The binder covers a helical face of the flagellar secretion chaperone FliS from Endozoicomonas, where exposed leucines and an isoleucine lie among lysines, aspartates and small polar side chains. It is a 94-residue minibinder that meets this surface with its second and third helices.

Target sequence: MANSAAVNAYSKVQGGIAAEVATPQKLVQLLFSALMKDLHQARGFMERKQRREKAQCIDKALDILITLNSSIDMQAGGEISANLRALYQYCMQGLIQSNAQDDTNKLEEVIGLMGEIKSAWDAISDGSEVTDEKS

Starting binder sequence: DDDDLDELRELAQRLLDYFNEYYPGDDDEGRLIDKSLRVLIRILEDVDDDDDEEEREALRDFAEQIMQQFENYFDDDDEEIYALFRQLRNRFDQ

Co-folded model of the target and the binder:
């Protein structure tokens, strides 16, 4: 219930935000895109034992998560925003642990969780942009 | 347009460098400002050079949000940091 309901409610709140504010939907898209790139790079550097480069990618990812967490009122409201806040904080803690301990399983978990949210966000954006013409 | 993005990135980096040199506190608000500037720079690295006005407006609004967070944090008489913010905003406005 909470997972499927959260994704559906997240989509509905995002649609309302997009209708009233021109920039929050696009900025969130840009943030998710950059986050996933940094996380995938960190995974690659971790696999190659390149600890400095991995730490740099994780630091960039943490900065993005902090920004997403600080803008959560623009993403969702009510119980859905509490769930997103918990998710972002869980992922930030997971990245800190992953970086300190070279914990590949924790990094993969964060990639999976954030990838699901990004996919939901992208689906909202694609639907909004496709309405002009069925062709 | 590529030149514009490079200049935006350079201005954002100058702003970050100035902030870290002259506002080196470790309070929560200062750290949020530092990280927000780093995210702005990070996003500017990802933006391609197509004519997506929505992307430019989102980045301009993000920069404005950071500046609004700064208004109560900066010394009112720090002309250099306000000049850097104005240069950055002017580049977004073209």
């Amino acid at each position: 219930m909470a997972n499927s309901a959260a994704v559906n409610a997240y989509s509905k709140v995002q649609g309302g935000i997009a209708a009233e504010v021109a920039t929050p939907q696009k900025l969130v898209q840009l943030l998710f895109s950059a986050l996933m790139k940094d996380l995938h790079q960190a995974r690659g550097f971790m696999e190659r034992k390149q600890r400095r480069e991995k730490a740099q990618c994780i630091d960039k990812a943490l900065d993005i998560l902090i920004t997403l967490n600080s803008s959560i009122d623009m993403q969702a409201g009510g119980e859905i925003s509490a769930n997103l806040r918990a998710l972002y904080q869980y992922c930030m803690q997971g990245l800190i642990q992953s970086n300190a301990q070279d914990d590949t399983n924790k990094l993969e978990e964060v990639i999976g969780l954030m990838g699901e949210i990004k996919s939901a966000w992208d689906a909202i954006s694609d639907g909004s942009e496709v309405t002009d013409e069925k062709s | 347009d590529d030149d514009d993005l490079d200049e935006l990135r350079e201005l954002a980096q100058r702003l970050l460098d100035y902030f870290n040199e002259y506002y080196p506190g470790d309070d929560d608000e200062g750290r949020l400002i530092d990280k927000s500037l780093r995210v702005l720079i990070r996003i500017l690295e990802d933006v391609d050079d197509d004519d997506d006005e929505e992307e430019r407006e989102a980045l301009r609004d993000f920069a404005e949000q950071i500046m609004q967070q700064f208004e109560n944090y900066f010394d009112d008489d720090d002309e250099e940091i306000y000049a850097l913010f104005r240069q950055l905003r002017n580049r977004f406005d073209q």

The structures and binding effects described here are all computed, and none has been measured. Each round makes one or more changes to the running best, initially the starting design, and compares the variant with it.

The first round makes E55Y/D61H in the binder's third helix. E55 rests against target L30, while D61 touches target T23 and hydrogen-bonds to it. The variant underperforms by a wide margin in silico, and no reliable bound arrangement emerges. One of the new rings may fit poorly, but the two changes cannot be judged separately.

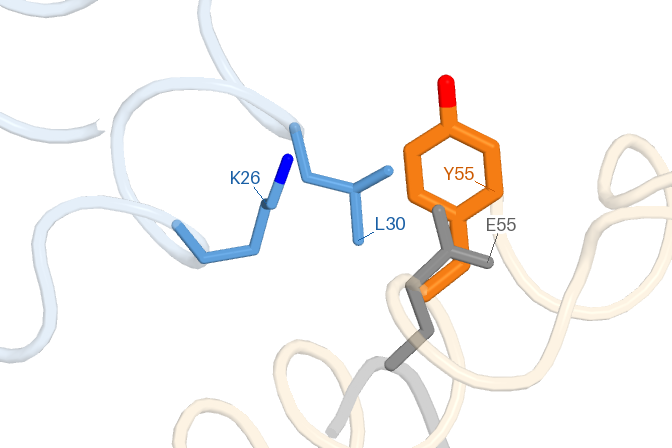
E55Y is shown near target K26 and L30, with the old side chain gray, the new one orange and the target's residues blue. Each close-up shows one of several predicted models, with close polar atoms joined by dashes; the text goes by what most predictions agree on, which may be fewer bonds.

Round 2 tries V39T/R42W in the second helix. V39 lies against target D63 and I64, and R42 forms a salt bridge with target D38 and a hydrogen bond to the backbone of target A34. Predicted binding is sharply reduced, and the binder's placement becomes uncertain. Tryptophan cannot form the salt bridge and may be too broad here, though the more polar threonine could also contribute.

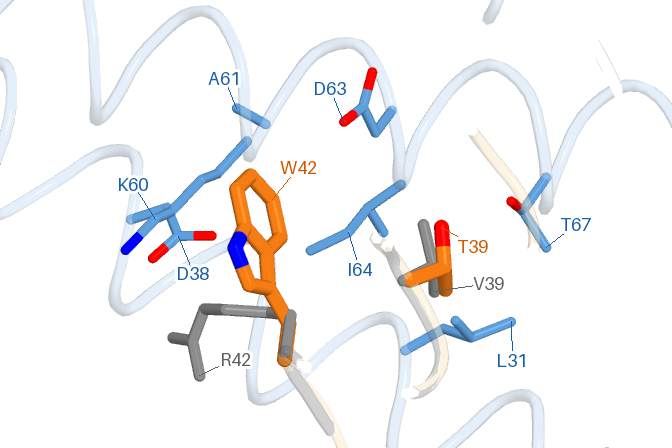
R42W and V39T are overlaid on the earlier pose near target D38, K60, D63 and I64.

Round 3 combines R38P/E55Q/E57D. Binder R38 only grazes target D63, E55 meets target L30, and E57 has no lasting contact. This variant scores far below the running best and yields no trustworthy complex. Proline is a natural suspect, since it lacks the backbone NH that helical hydrogen bonding needs, but its effect is not isolated.

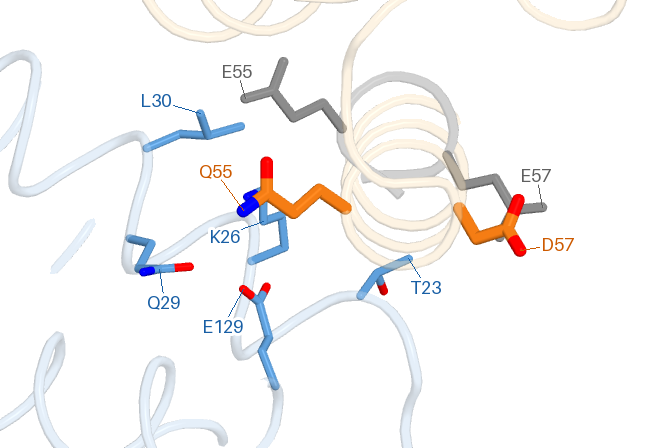
E55Q and E57D are overlaid on the earlier pose near target T23, K26 and L30.

In round 4, R38E/L59I alters the arginine at the edge of target D63 and a leucine that sits on target L30. The design is predicted to bind much worse, with no dependable pose. Glutamate could repel D63, while isoleucine, which branches nearer the backbone than leucine, could fit L30 less well.

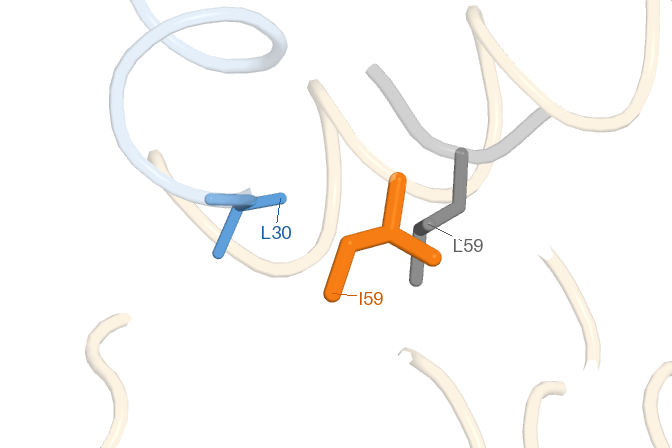
L59I is overlaid on the earlier pose beside target L30.

Round 5 brings E57Y/A58L. Binder E57 makes no consistent contact, whereas A58 nestles against target K26 and L27. Predicted binding drops steeply, and the binder has no clear position. An alanine already touching the target often has little space around it, so the longer leucine may push the helices apart.

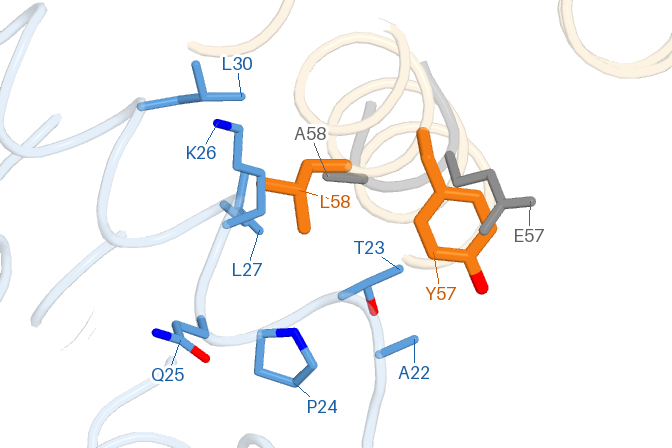
A58L and E57Y are overlaid on the earlier pose near target T23, K26, L27 and L30.

Round 6 tests E45K/D46T. Binder E45 brushes target K60, and D46 forms a salt bridge with target K37. The pair heavily underperforms in silico, leaving the complex poorly defined. Charge offers a plausible explanation: the changes remove two acids and add a lysine beside target residues that are themselves positive.

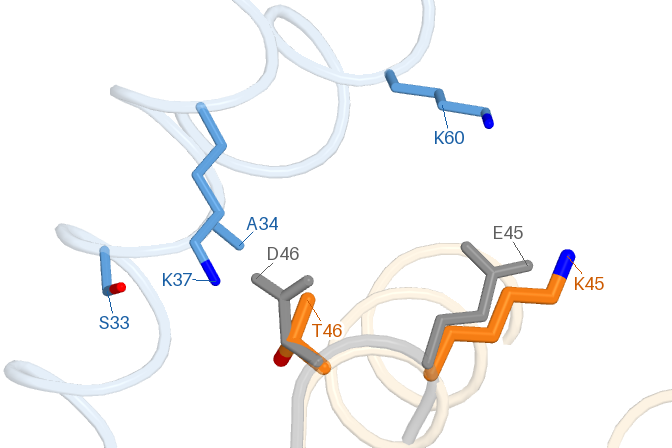
D46T and E45K are overlaid on the earlier pose near target K37 and K60.

Round 7 makes the single change I43L, where the binder's isoleucine touches target L30 and L31. Predicted binding is improved, and this variant becomes the running best. L43 keeps the contact with L30 and adds no partner, so the contacts do not explain the gain. Leucine is generally more comfortable in a helix, which may help.

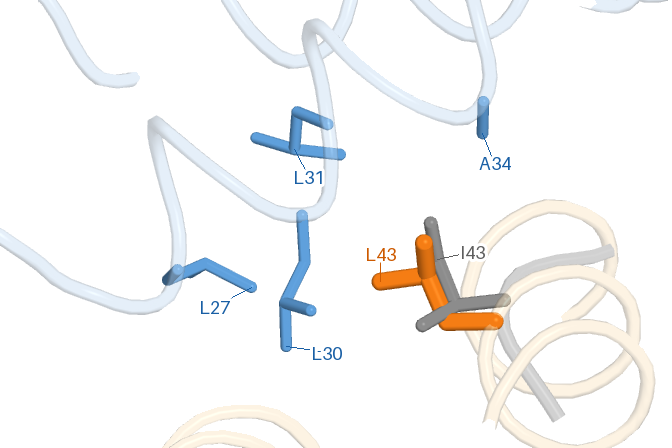
I43L is shown with target L27, L30, L31 and A34.

Round 8 introduces L32P, replacing a second-helix leucine that leans on target S70. Predicted binding is essentially unchanged, and the change is not kept. P32 only skims target I66 and S70. Elsewhere, binder R38 takes over the salt bridge to target D63 from K35, R42 reaches target K60, Q65 meets target M74, and L59 leaves target L30. These gains and losses may roughly cancel.

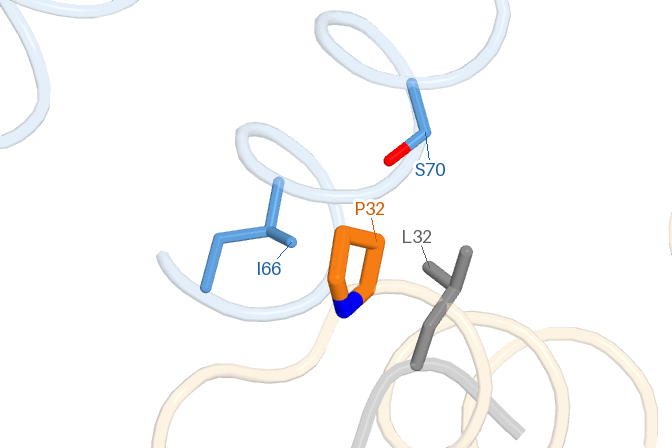
L32P is shown with target I66 and S70.

Round 9 makes E55T/D61F. In the running best, binder E55 lies against target K26 and L30, and D61 has no persistent contact. The variant scores far above the running best and replaces it. T55 retains L30, while F61 spreads across target T23, P24 and L27. Covering this largely nonpolar patch with a phenyl ring is a likely source of the gain, although the threonine may share the credit.

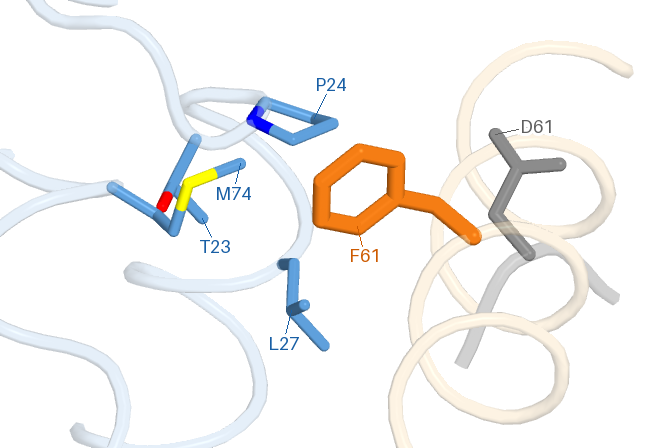
D61F is shown with target T23, P24, L27 and M74.

Round 10 tries N72D, at a third-helix position with no regular target contact. The variant is predicted to bind worse and is set aside. D72 stays clear of the target too, so the contacts give no explanation. Extra negative charge on an already acidic binder is one possibility.

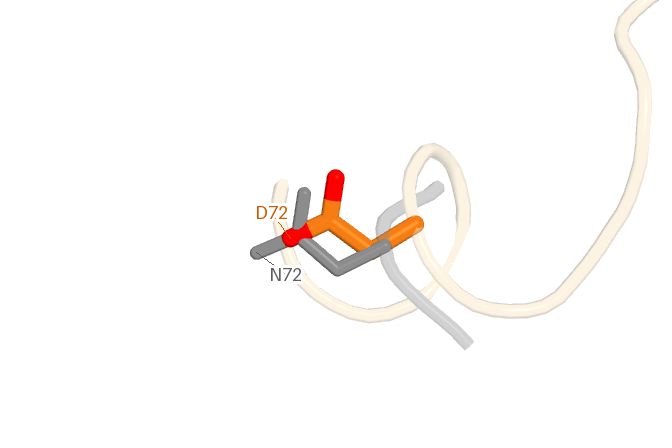
N72D is shown with no target residue close enough to draw.

Round 11 combines D3E/V39A/R42Y. Binder D3, in the first helix, has no stable contact; V39 touches target D63 and I64; and R42 holds target D38 and the backbone of A34. The variant outperforms the running best in silico, and all three changes carry forward. Y42 lies along target K60, D63 and I64 and hydrogen-bonds to D63. A39 now meets target T67, binder R38 settles against D63, and E3 remains out of contact. The smaller alanine may make room for the ring, which would explain how the design can spare the arginine's salt bridge, but no change is tested alone.

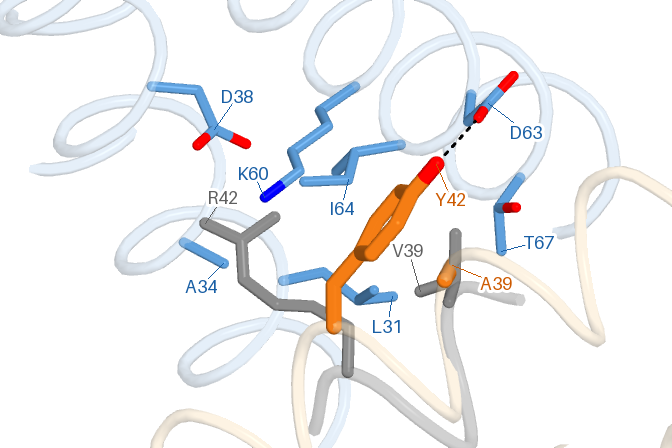
R42Y and V39A are shown with target D38, K60, D63, I64 and T67.

Round 12 makes L43W/L59F. Both binder leucines touch target L30, and in the running best L43 also reaches L31. Predicted binding is greatly reduced, with no convincing docked structure. The new side chains are still hydrophobic, so the likelier problem is too much bulk around L30.

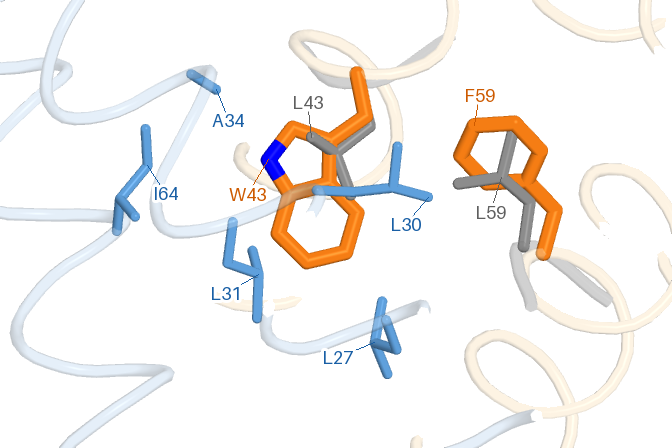
L43W and L59F are overlaid on the earlier pose near target L27, L30, L31 and I64.

Round 13 changes only that first leucine, with L43H, at its contact with target L30 and L31. The variant scores far below the running best and finds no reliable binding position. Histidine's polar ring probably has no good hydrogen-bond partner among these leucines. Taken with the isoleucine and tryptophan variants, this suggests a site suited to a medium-sized aliphatic side chain.

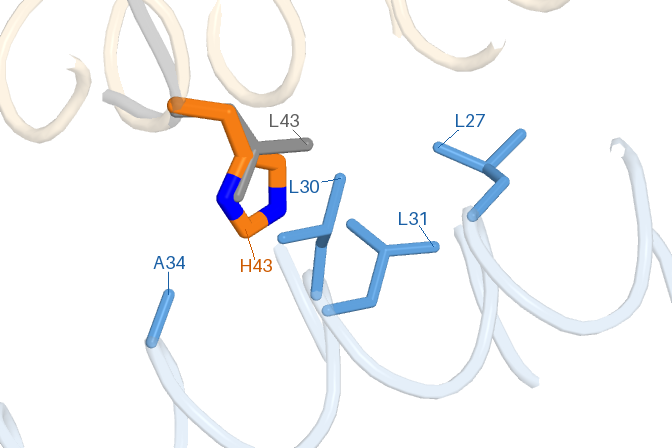
L43H is overlaid on the earlier pose near target L27, L30, L31 and A34.

Round 14 brings R38H/T55Q/A58W. Binder R38 rests on target D63, T55 on L30, and A58 on K26 and L27. The design is predicted to bind far worse, and its pose is unresolved. Tryptophan at 58 fits the crowding idea raised by leucine there, but glutamine at 55 has also appeared in an earlier losing variant, so the cause stays open.

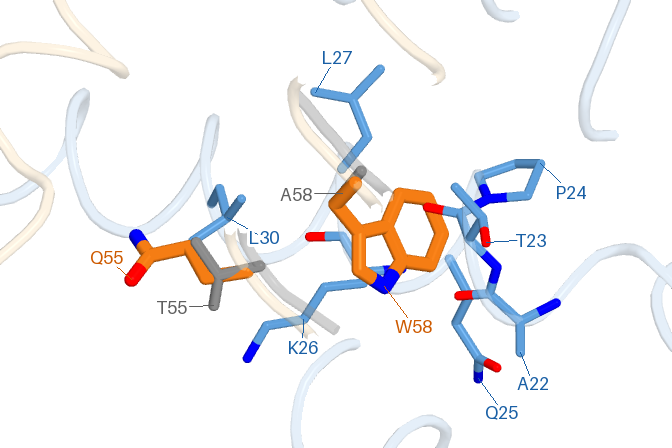
A58W and T55Q are overlaid on the earlier pose near target K26, L27 and L30.

Round 15 tests D46Q/E57D. Binder D46 is salt-bridged to target K37, and E57 lightly touches target T23. The variant underperforms in silico. Q46 keeps a hydrogen bond to K37 without the charge pairing, and D57 remains marginal. Binder Y42 also shifts from target D63 toward A34 and D38, hydrogen-bonding to the latter. The lost salt bridge plausibly matters, perhaps partly by keeping the second helix in place.

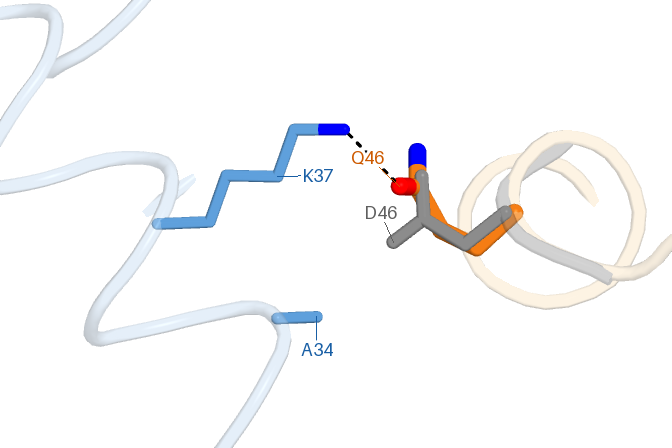
D46Q is shown with target A34 and K37.

Round 16 makes F61I, where the binder's phenylalanine covers target T23, P24 and L27. Predicted binding is reduced. I61 makes only glancing contact with target A19 and T23. This single change shows that hydrophobicity alone is not enough in the prediction, and the reach and flat face of the ring probably count.

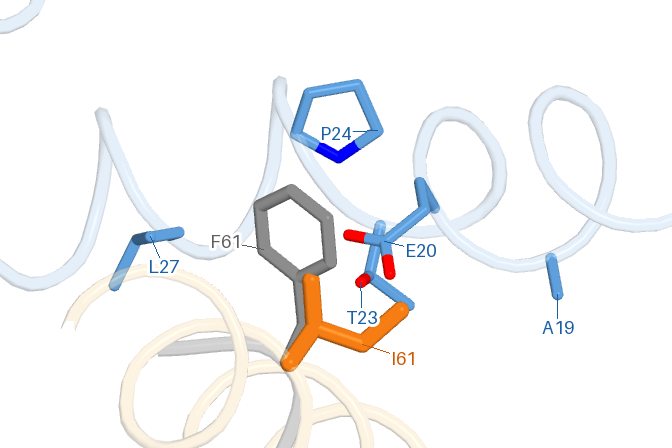
F61I is shown with target A19, T23, P24 and L27.

Round 17 pairs Y42F/L59I. Binder Y42 lies on target K60, D63 and I64, with its hydrogen bond to D63, and L59 sits on target L30. The result scores well below the running best, a large loss. F42 keeps K60 and I64 but loses D63, and I59 hardly reaches L30. Both the missing hydroxyl and the altered branching could be costly, and their shares cannot be separated.

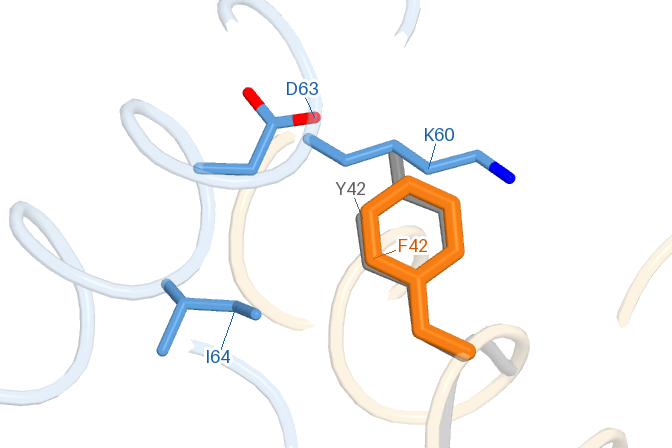
Y42F is shown with target K60, D63 and I64.

Round 18 tries S36Y/A58K. Binder S36 just skims target T67, while A58 is tucked against target K26 and L27. Predicted binding falls drastically, and no credible complex forms. Lysine adds length and a positive charge next to K26, and tyrosine may crowd T67. Every enlargement of A58 has accompanied a large loss, though always alongside other changes.

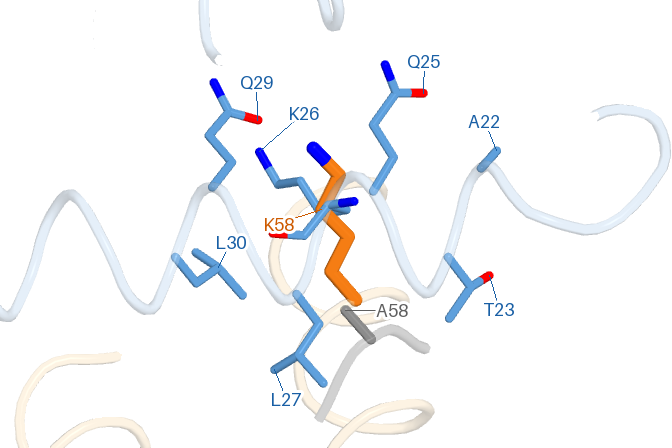
A58K is overlaid on the earlier pose near target K26, L27 and L30.

The best design overall comes from round 11 and carries D3E/V39A/R42Y/I43L/E55T/D61F. It is predicted to bind far better than the starting design, and its interface is modelled with confidence.

Final binder sequence: DDEDLDELRELAQRLLDYFNEYYPGDDDEGRLIDKSLRALIYLLEDVDDDDDEETREALRFFAEQIMQQFENYFDDDDEEIYALFRQLRNRFDQ

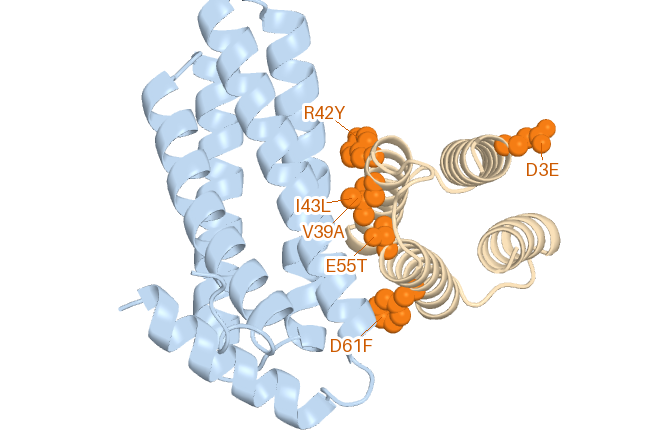
The whole final complex shows the target in pale blue and the binder in pale orange, with side chains that differ from the start as orange spheres.

For this target, the predictions favor a close nonpolar fit around its L27, L30 and L31. The binder supplies leucines at 43 and 59, a compact threonine at 55, and alanine at 58 against target K26 and L27. Phenylalanine at 61 covers target T23, P24 and L27, while the untested F62 spans target L27 and T67. Leucine at 43 and phenylalanine at 61 have the firmest support, since single changes test them.

Alongside this core, the predictions favor tyrosine at binder position 42, lying on target K60 and I64 and hydrogen-bonding to D63, with a small alanine nearby at 39. Complementary charges line the edge, where binder D46 pairs with target K37 and binder K35 with target D63.

The predictions discourage a polar ring at binder position 43, isoleucine at 61 and aspartate at 72. On the weaker evidence of combined changes, they also argue against bulky rings around target L30, anything larger than alanine at binder position 58, isoleucine at 59, and removing the charge at 46 or the hydroxyl at 42.